# An antibody Fv against a Clostridium putative Se/S carrier protein-like domain

The binder covers one face of a helix, the loop leading into it, and a neighbouring patch of loop and strand. This surface belongs to a putative Se/S carrier protein-like domain-containing protein from Clostridium.

Target: MKEYYIIIFKNTHDVINGEKFLKEKGVKVNVMPTPALITQSCGISIKIDSEYIDMVKKFVEQDQLVVKNIYRRNDRGYTQL

Starting Fv: VH: EVQLVQSGAEVKKPGSSVKVSCKASGGTSTPYEVSWVRQAPGQGLEWMGGIIPLYDFINYAQKFQGRVTITADESTSTAYMELSSLRSEDTAVYYCARRNYKLDHDEISWGQGTLVTVSS VL: NFMLTQPHSVSESPGKTVTISCTRSSGSIGDDYVYWYQQRPGSAPTTVIYRNTNRPSGVPDRFSGSIDSSSNSASLTISGLKTEDEADYYCQSDDDDRDAWVFGGGTKLTVL

Predicted structure:
């Protein structure tokens, strides 16, 4: 399977703000249901392709994007970053 | 400013269904949520469920799971709530509440309410 | 899952100040935005505070909202009370785990 990343947010406000911010920065995003095994989070999340992960990590480190967690998805399953 | 106009009052028999509409005017192109909230006579506000149409993200309160269906038609700016298997305890005023997700102004607008009376 | 607890009723004289509390049973009050609604008899609710402290356009500045982490509560404060402020007041917050709204039980404000 093609590797991708899932950005987990605390709440719906953060998902909506994050989607808008990432689109403005040219990141291709897809809003999706939060995977069932990821608990205590908003029921919707943002999927991004692997090519954007380094940009997104920088946005988080610089406090430009507020996230709860980021997971990598591949054939081995989910790995929290 | 968003204005919400709900469908008119209904009198229903036990075991039937009711579908209440909530039409928005003056809205924005920003993402929004429509919640359905009911108030039985002399009681407080009770959340039934909600929808974010852009994401087809729908949630129901556990109490109403299996009896309530919430939908939206973005082409008409109208949300709907259908409650089935009605009983006398479902007699209440049903409100829609719309949250527009703006950066700094996610105010919540309320519809005028729809009285649903369930009687035999 | 959490609950929001409000006093059943409060009363105060015109011109005075009243505070209505909204206490969260579990988790932090600061984790989720708090909204306050006014409902006059026979009328639909209207929003008087959004996102903890903000007033919608047209809401007088004598209405204010606050958060107190130490008591795990939100408060609606109404100064310069007027007889037209006599209404039921509800707090509401999101439960992010259930993607649901949680209402307080409501507080009847009487202006004597």
């Amino acid at each position: 399977m093609k590797e991708y990343y899932i950005i987990i947010f605390k709440n719906t406000h953060d998902v909506i703000n994050g989607e808008k911010f990432l689109k403005e920065k040219g990141v291709k995003v897809n809003v999706m249901p939060t995977p069932a095994l990821i608990t205590q989070s908003c029921g919707i999340s943002i999927k991004i392709d692997s090519e954007y992960i380094d940009m997104v990590k920088k946005f988080v480190e610089q406090d430009q994007l507020v996230v709860k967690n980021i997971y990598r998805r591949n054939d081995r399953g989910y790995t929290q970053l | 400013e968003v204005q919400l106009v709900q469908s008119g009052a209904e009198v229903k028999k036990p075991g039937s269904s009711v579908k209440v509409s909530c039409k928005a005017s003056g809205g924005t192109s920003t993402p929004y949520e429509v919640s359905w909230v009911r108030q039985a006579p002399g009681q407080g506000l009770e959340w039934m469920g909600g929808i974010i149409p852009l994401y087809d993200f729908i949630n129901y309160a556990q109490k109403f799971q299996g009896r309530v269906t919430i939908t939206a038609d973005e082409s008409t700016s109208t949300a709907y709530m259908e409650l089935s298997s009605l009983r006398s305890e479902d007699t209440a005023v049903y409100y829609c509440a719309r949250r527009n997700y703006k950066l700094d102004h996610d105010e919540i607008s309320w519809g005028q309410g729809t009285l649903v009376t369930v009687s035999s | 899952n959490f609950m929001l607890t409000q006093p059943h009723s409060v009363s105060e004289s015109p011109g005075k100040t009243v505070t209505i509390s909204c206490t969260r049973s579990s988790g932090s009050i600061g984790d989720d935005y708090v909204y306050w609604y006014q409902q006059r008899p026979g009328s639909a609710p209207t929003t008087v505070i959004y996102r903890n402290t903000n007033r919608p356009s047209g809401v007088p500045d004598r209405f204010s909202g606050s958060i107190d982490s130490s008591s795990n509560s939100a408060s609606l404060t109404i100064s310069g009370l007027k007889t037209e402020d006599e209404a039921d007041y509800y707090c509401q917050s999101d439960d992010d785990d259930r993607d649901a709204w949680v209402f307080g039980g409501g507080t009847k404000l009487t202006v004597l």

HC and LC mark the binder's heavy and light chains, each numbered sequentially. At the outset, HC CDR1 and CDR3 lie against the target helix at Thr12, His13 and Ile16, while HC CDR2 reaches target Glu19, Val31, Gly43 and Ile44. The LC meets target Lys10, Asn11, His13, Gln40 and Gly43.

All structures and outcomes here are computed predictions, and real binding may differ. Each mutant is made from, and compared with, the best design so far, the incumbent.

## The light chain over the target's loops and His13

LC Asp32Gln is predicted to be neutral, so the starting design stays. The aspartate only grazes target Lys10, whereas the longer glutamine hydrogen-bonds to target Asn11. LC Asp96 loses its own contact with Asn11, however, so the swap may simply trade one interaction for another.

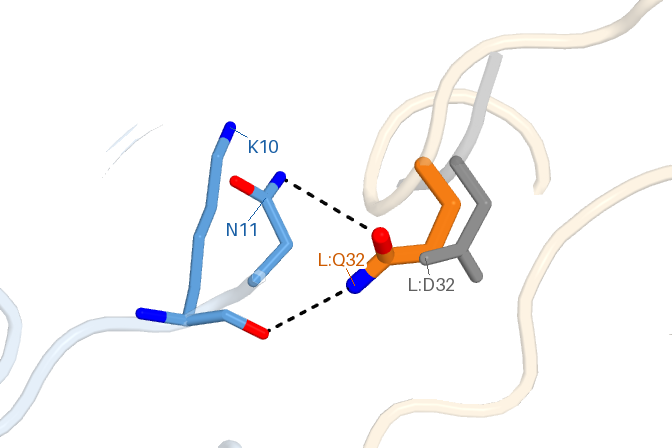
LC Asp32Gln, with the old side chain in gray, the new one in orange, and target Lys10 and Asn11 in blue. The close-ups each come from a single predicted structure, whose polar contacts are dashed; only those that persist from model to model count as bonds in the text.

LC Asp97Thr outperforms the incumbent by a wide margin in silico and takes its place. Both side chains rest against target Gln40 from CDR3, so the contacts do not explain the gain. Aspartate may be a poor fit here, perhaps because it holds a charge so close to the backbone.

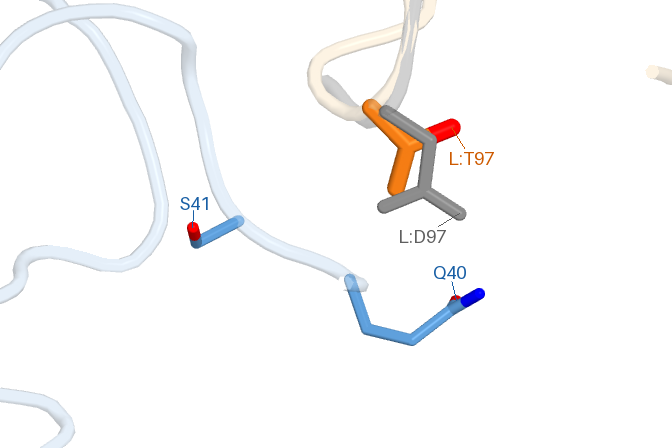
LC Asp97Thr beside target Gln40 and Ser41.

LC Arg51Gly comes out behind in the prediction. The CDR2 arginine brushes target His13, while glycine makes no lasting contact. LC Tyr33 also loses its packing against that histidine, and a new backbone hydrogen bond from HC Leu103 to target Asn17 apparently fails to compensate.

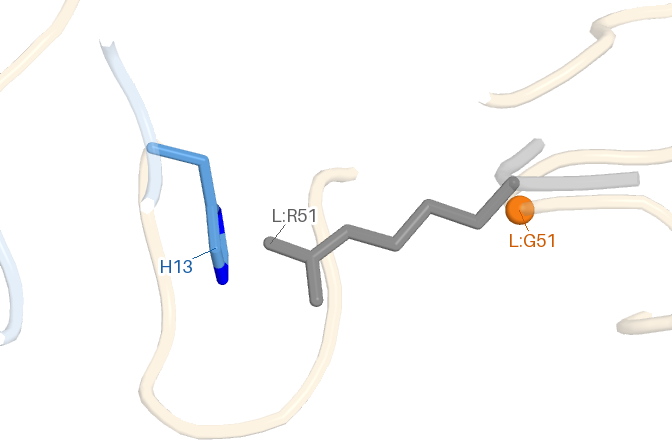
LC Arg51Gly near target His13.

LC Arg51Thr is predicted to bind more weakly than the incumbent. Threonine keeps a glancing contact with target His13, and nothing else visibly changes. Taken with the glycine result, this suggests that arginine's length or positive charge contributes something beyond its direct contact.

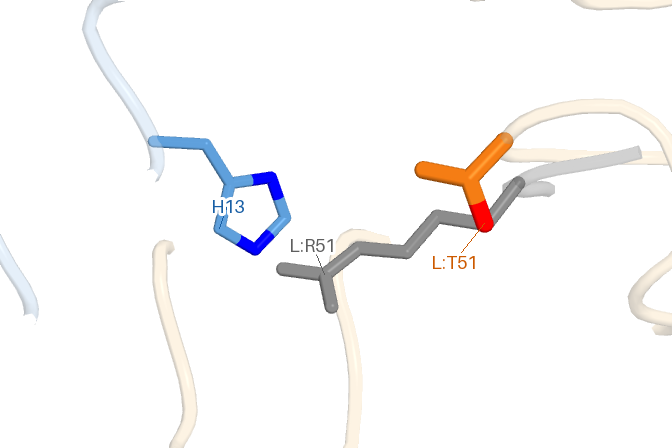
LC Arg51Thr near target His13.

## The CDR3 loops

HC Leu103Pro is predicted to be beneficial and is carried forward. Leucine lies against target Asn17, whereas proline only skims Asn17 and Lys20 in this model. The gain may come from removing a large greasy side chain from a polar stretch of the helix.

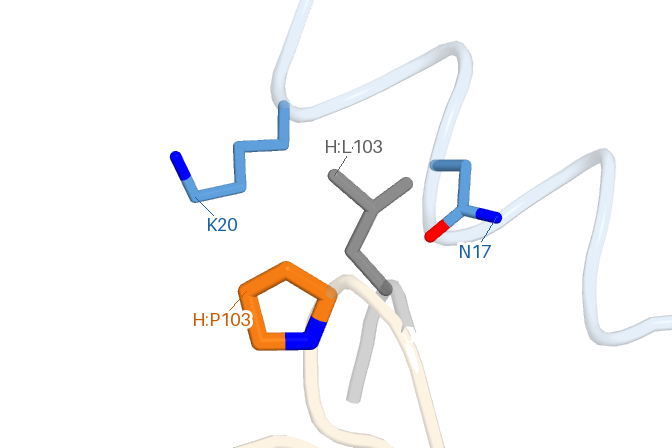
HC Leu103Pro with target Asn17 and Lys20.

LC Asp99Ala underperforms badly in silico. The aspartate sits against target Cys42 and hydrogen-bonds to the backbone of target Gly43, and alanine keeps neither contact. A carboxylate is a good partner for an exposed backbone amide, and this one probably anchors LC CDR3 to the target loop.

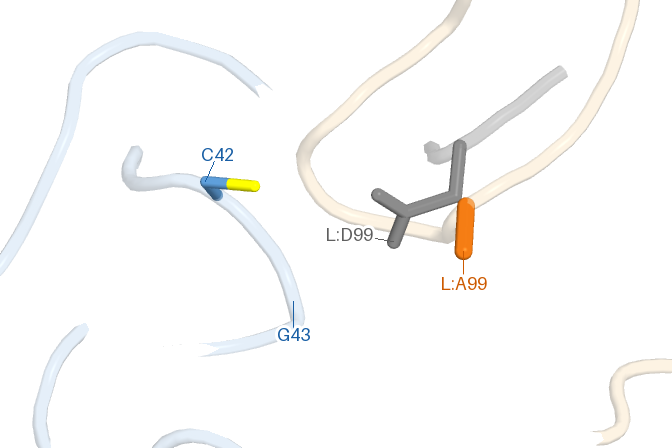
LC Asp99Ala with target Cys42 and Gly43.

HC Pro103Lys comes out level in the prediction, and proline stays. Lysine retains a light touch on target Asn17 but none on Lys20. Since a flexible residue does as well as proline, loop rigidity is unlikely to be the whole reason proline beats leucine.

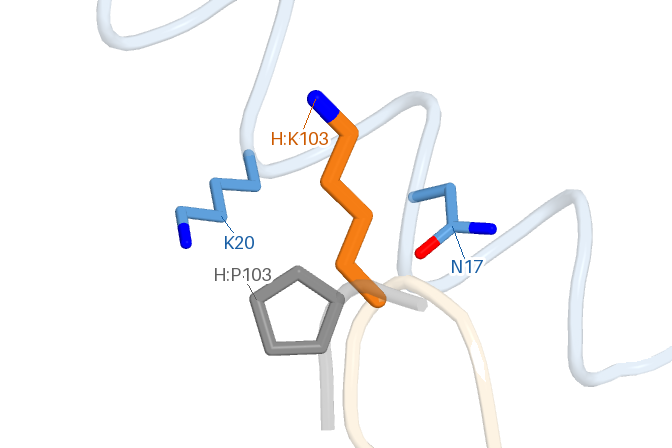
HC Pro103Lys with target Asn17 and Lys20.

## HC CDR2 between helix and strands

HC Tyr55Phe is predicted to be strongly deleterious. Tyrosine nestles among target Ile16, Glu19, Val31 and Ile44, and hydrogen-bonds to Glu19. Phenylalanine keeps that packing and even reaches target Val15, but cannot make the bond. The hydroxyl therefore looks crucial, probably because it gives the carboxylate a partner beside an otherwise hydrophobic patch.

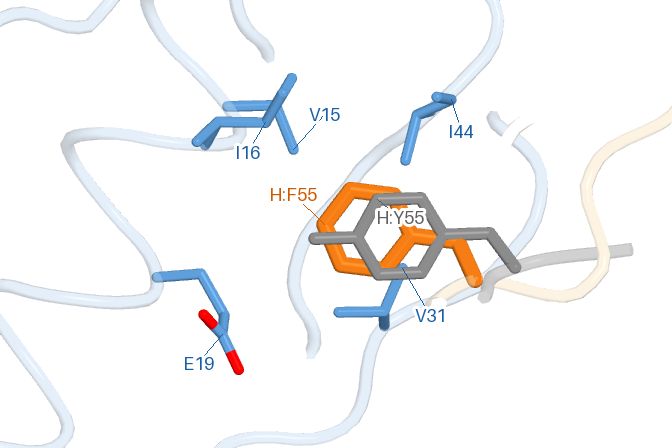
HC Tyr55Phe among target Val15, Ile16, Glu19, Val31 and Ile44.

HC Ile52Tyr falls far behind in the prediction. Isoleucine scarcely reaches target Thr12, while tyrosine presses against it. HC Arg99 gains a hydrogen bond to target His13, but HC Tyr101 loses its contact with Thr12. The larger ring plausibly crowds a well-placed neighbour, at a cost the new contacts do not repay.

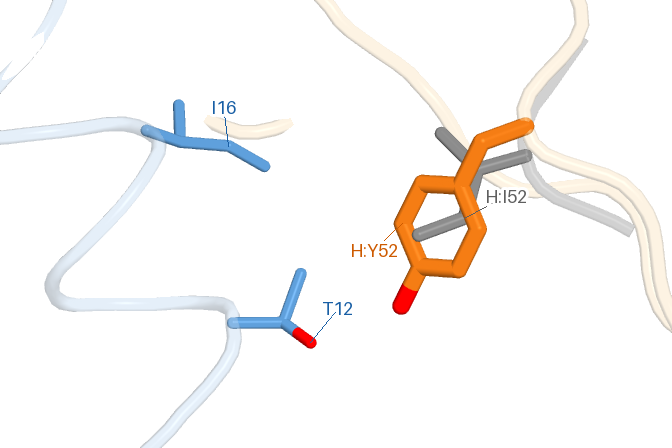
HC Ile52Tyr with target Thr12 and Ile16.

With HC Phe57Trp, the Fv is predicted to bind much more weakly. Either ring lies on target Gly43 and Ile44, so the contacts alone give no reason. Glycine lets a flat ring approach the backbone closely, and the bulkier indole may fit that surface less well.

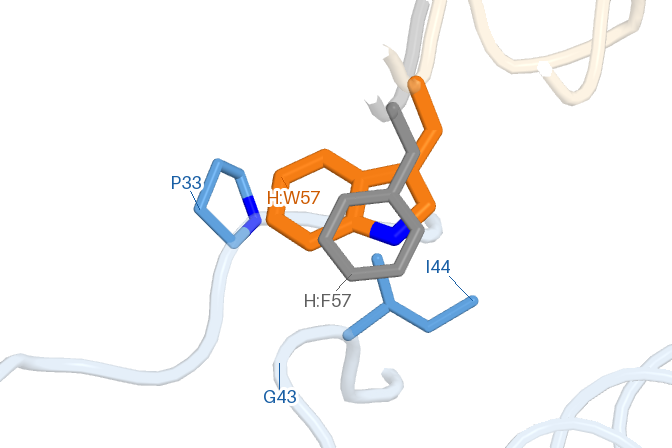
HC Phe57Trp with target Pro33, Gly43 and Ile44.

## The light chain around target Lys10, Asn11 and Gln40

LC Asp96Ser comes out ahead in the prediction and becomes the incumbent. Serine sits against target Asn11 just as aspartate does, so no new contact accounts for the result. This CDR3 is rich in aspartates, and a small, neutral polar residue may ease repulsion among them while still suiting the asparagine.

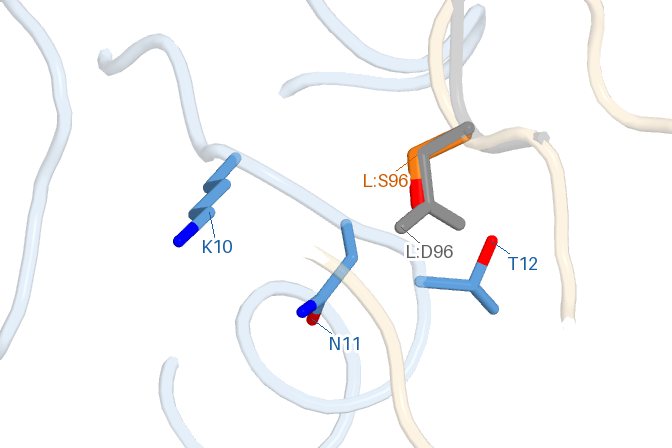
LC Asp96Ser with target Lys10, Asn11 and Thr12.

LC Thr97Glu is predicted to be neutral, and threonine is retained. Glutamate keeps the contact with target Gln40. A negative charge is thus tolerated here, at least with serine now next door, which argues against charge alone as the trouble with the original aspartate.

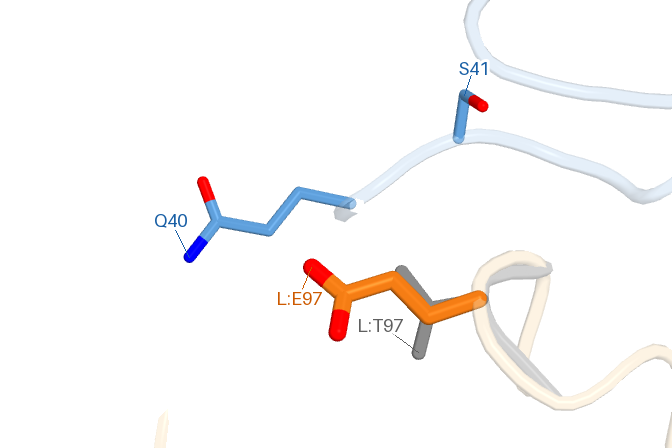
LC Thr97Glu beside target Gln40 and Ser41.

LC Asp31Gln ties with the incumbent in silico and is not kept. Although this CDR1 position makes a backbone hydrogen bond to target Lys10 in the starting model, it only grazes the lysine in the incumbent. Glutamine does the same, so the charge seems to contribute little.

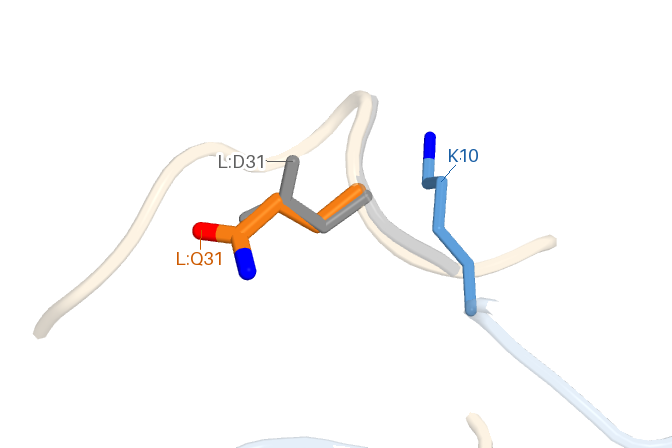
LC Asp31Gln near target Lys10.

## HC CDR3 at target His13

HC Asp106Thr leaves the prediction essentially unchanged, and aspartate stays. Its hydrogen bond to target His13 disappears, and threonine finds no stable contact, but HC Glu107 now bonds to the histidine. The neighbouring carboxylate appears to stand in, which would explain why losing the bond costs so little.

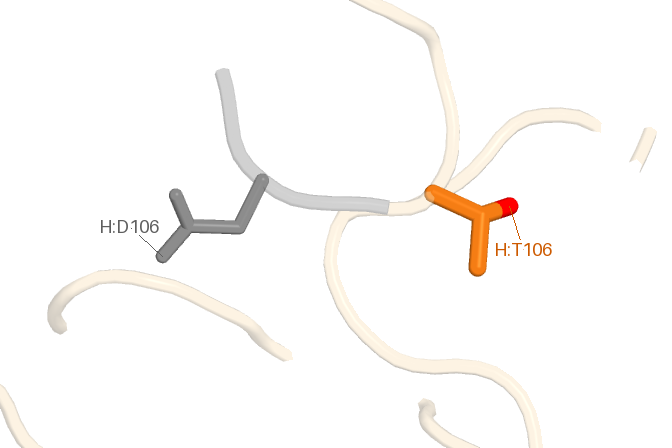
HC Asp106Thr, with the old binder laid onto the new pose and no target residue close enough to draw.

## The target's loops and hydrophobic patch

LC Thr97Ala is predicted to bind about as tightly as the incumbent, which stands. Even alanine's methyl group maintains the packing against target Gln40. With threonine, glutamate and alanine all comparable, the earlier gain is best read as the removal of aspartate rather than anything particular to threonine.

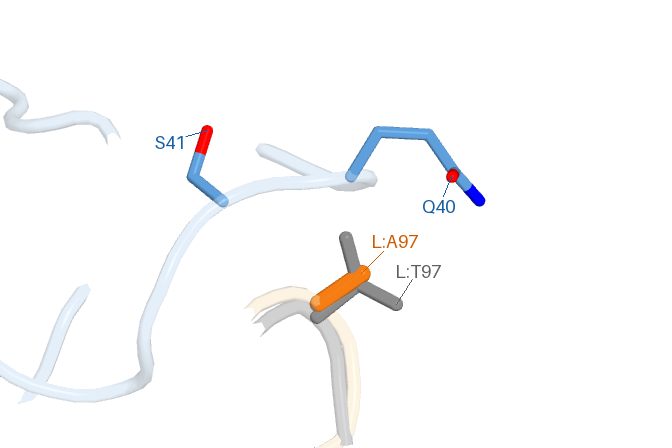
LC Thr97Ala beside target Gln40 and Ser41.

LC Asp31Trp underperforms severely in silico. Aspartate lightly touches target Lys10, but the mutant cannot be placed reliably on the target, so its contacts are unknown. Given that glutamine is tolerated, the bulk or hydrophobicity of tryptophan is a likelier cause than the lost charge.

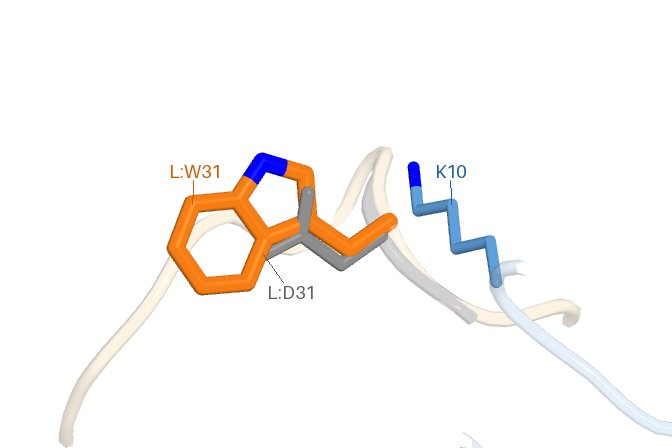
LC Asp31Trp near target Lys10, with the mutant laid onto the earlier design's pose.

HC Tyr55Leu is predicted to be highly deleterious. Tyrosine spans target Ile16, Glu19, Val31 and Ile44, whereas the modelled complex with leucine is too uncertain to interpret. Leucine has neither the ring nor the hydroxyl that bonds to Glu19, and, as with phenylalanine, hydrophobicity alone seems insufficient.

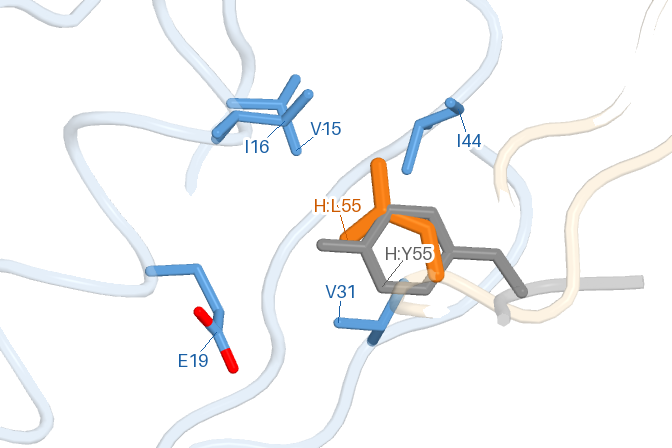
HC Tyr55Leu with target Val15, Ile16, Glu19, Val31 and Ile44.

## The whole interface

The best design of the series carries HC Leu103Pro + LC Asp96Ser + LC Asp97Thr. It comes out far ahead of the start in the prediction, and its interface is modelled with confidence.

Final Fv: VH: EVQLVQSGAEVKKPGSSVKVSCKASGGTSTPYEVSWVRQAPGQGLEWMGGIIPLYDFINYAQKFQGRVTITADESTSTAYMELSSLRSEDTAVYYCARRNYKPDHDEISWGQGTLVTVSS VL: NFMLTQPHSVSESPGKTVTISCTRSSGSIGDDYVYWYQQRPGSAPTTVIYRNTNRPSGVPDRFSGSIDSSSNSASLTISGLKTEDEADYYCQSDDSTRDAWVFGGGTKLTVL

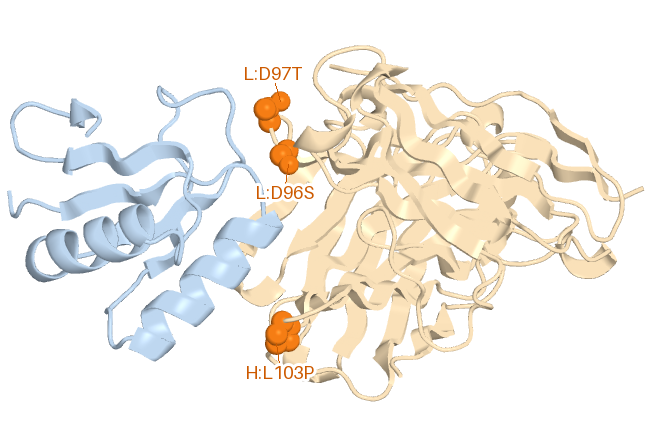
The final complex, with the target in pale blue, the binder in pale orange, and side chains that differ from the start as orange spheres.

The predictions favor a tyrosine at HC 55 that covers the hydrophobic patch while bonding to target Glu19, a phenylalanine at HC 57 over target Gly43 and Ile44, and an aspartate at LC 99 for the Gly43 backbone. Arginine is preferred to glycine or threonine at LC 51. Target His13 keeps an acidic partner from either HC 106 or HC 107. HC Pro31, HC Tyr101, LC Tyr33 and LC Tyr35 also line the helix, although no swap tests them.

Along the polar parts of the site, the predictions favor serine over aspartate at LC 96 and threonine, alanine or glutamate at LC 97. At HC 103, which rests against target Lys20 in the final model, they favor proline or lysine over leucine. They argue against removing the HC Tyr55 hydroxyl or the LC Asp99 carboxylate, and against introducing larger aromatic side chains at HC 52, HC 57 or LC 31.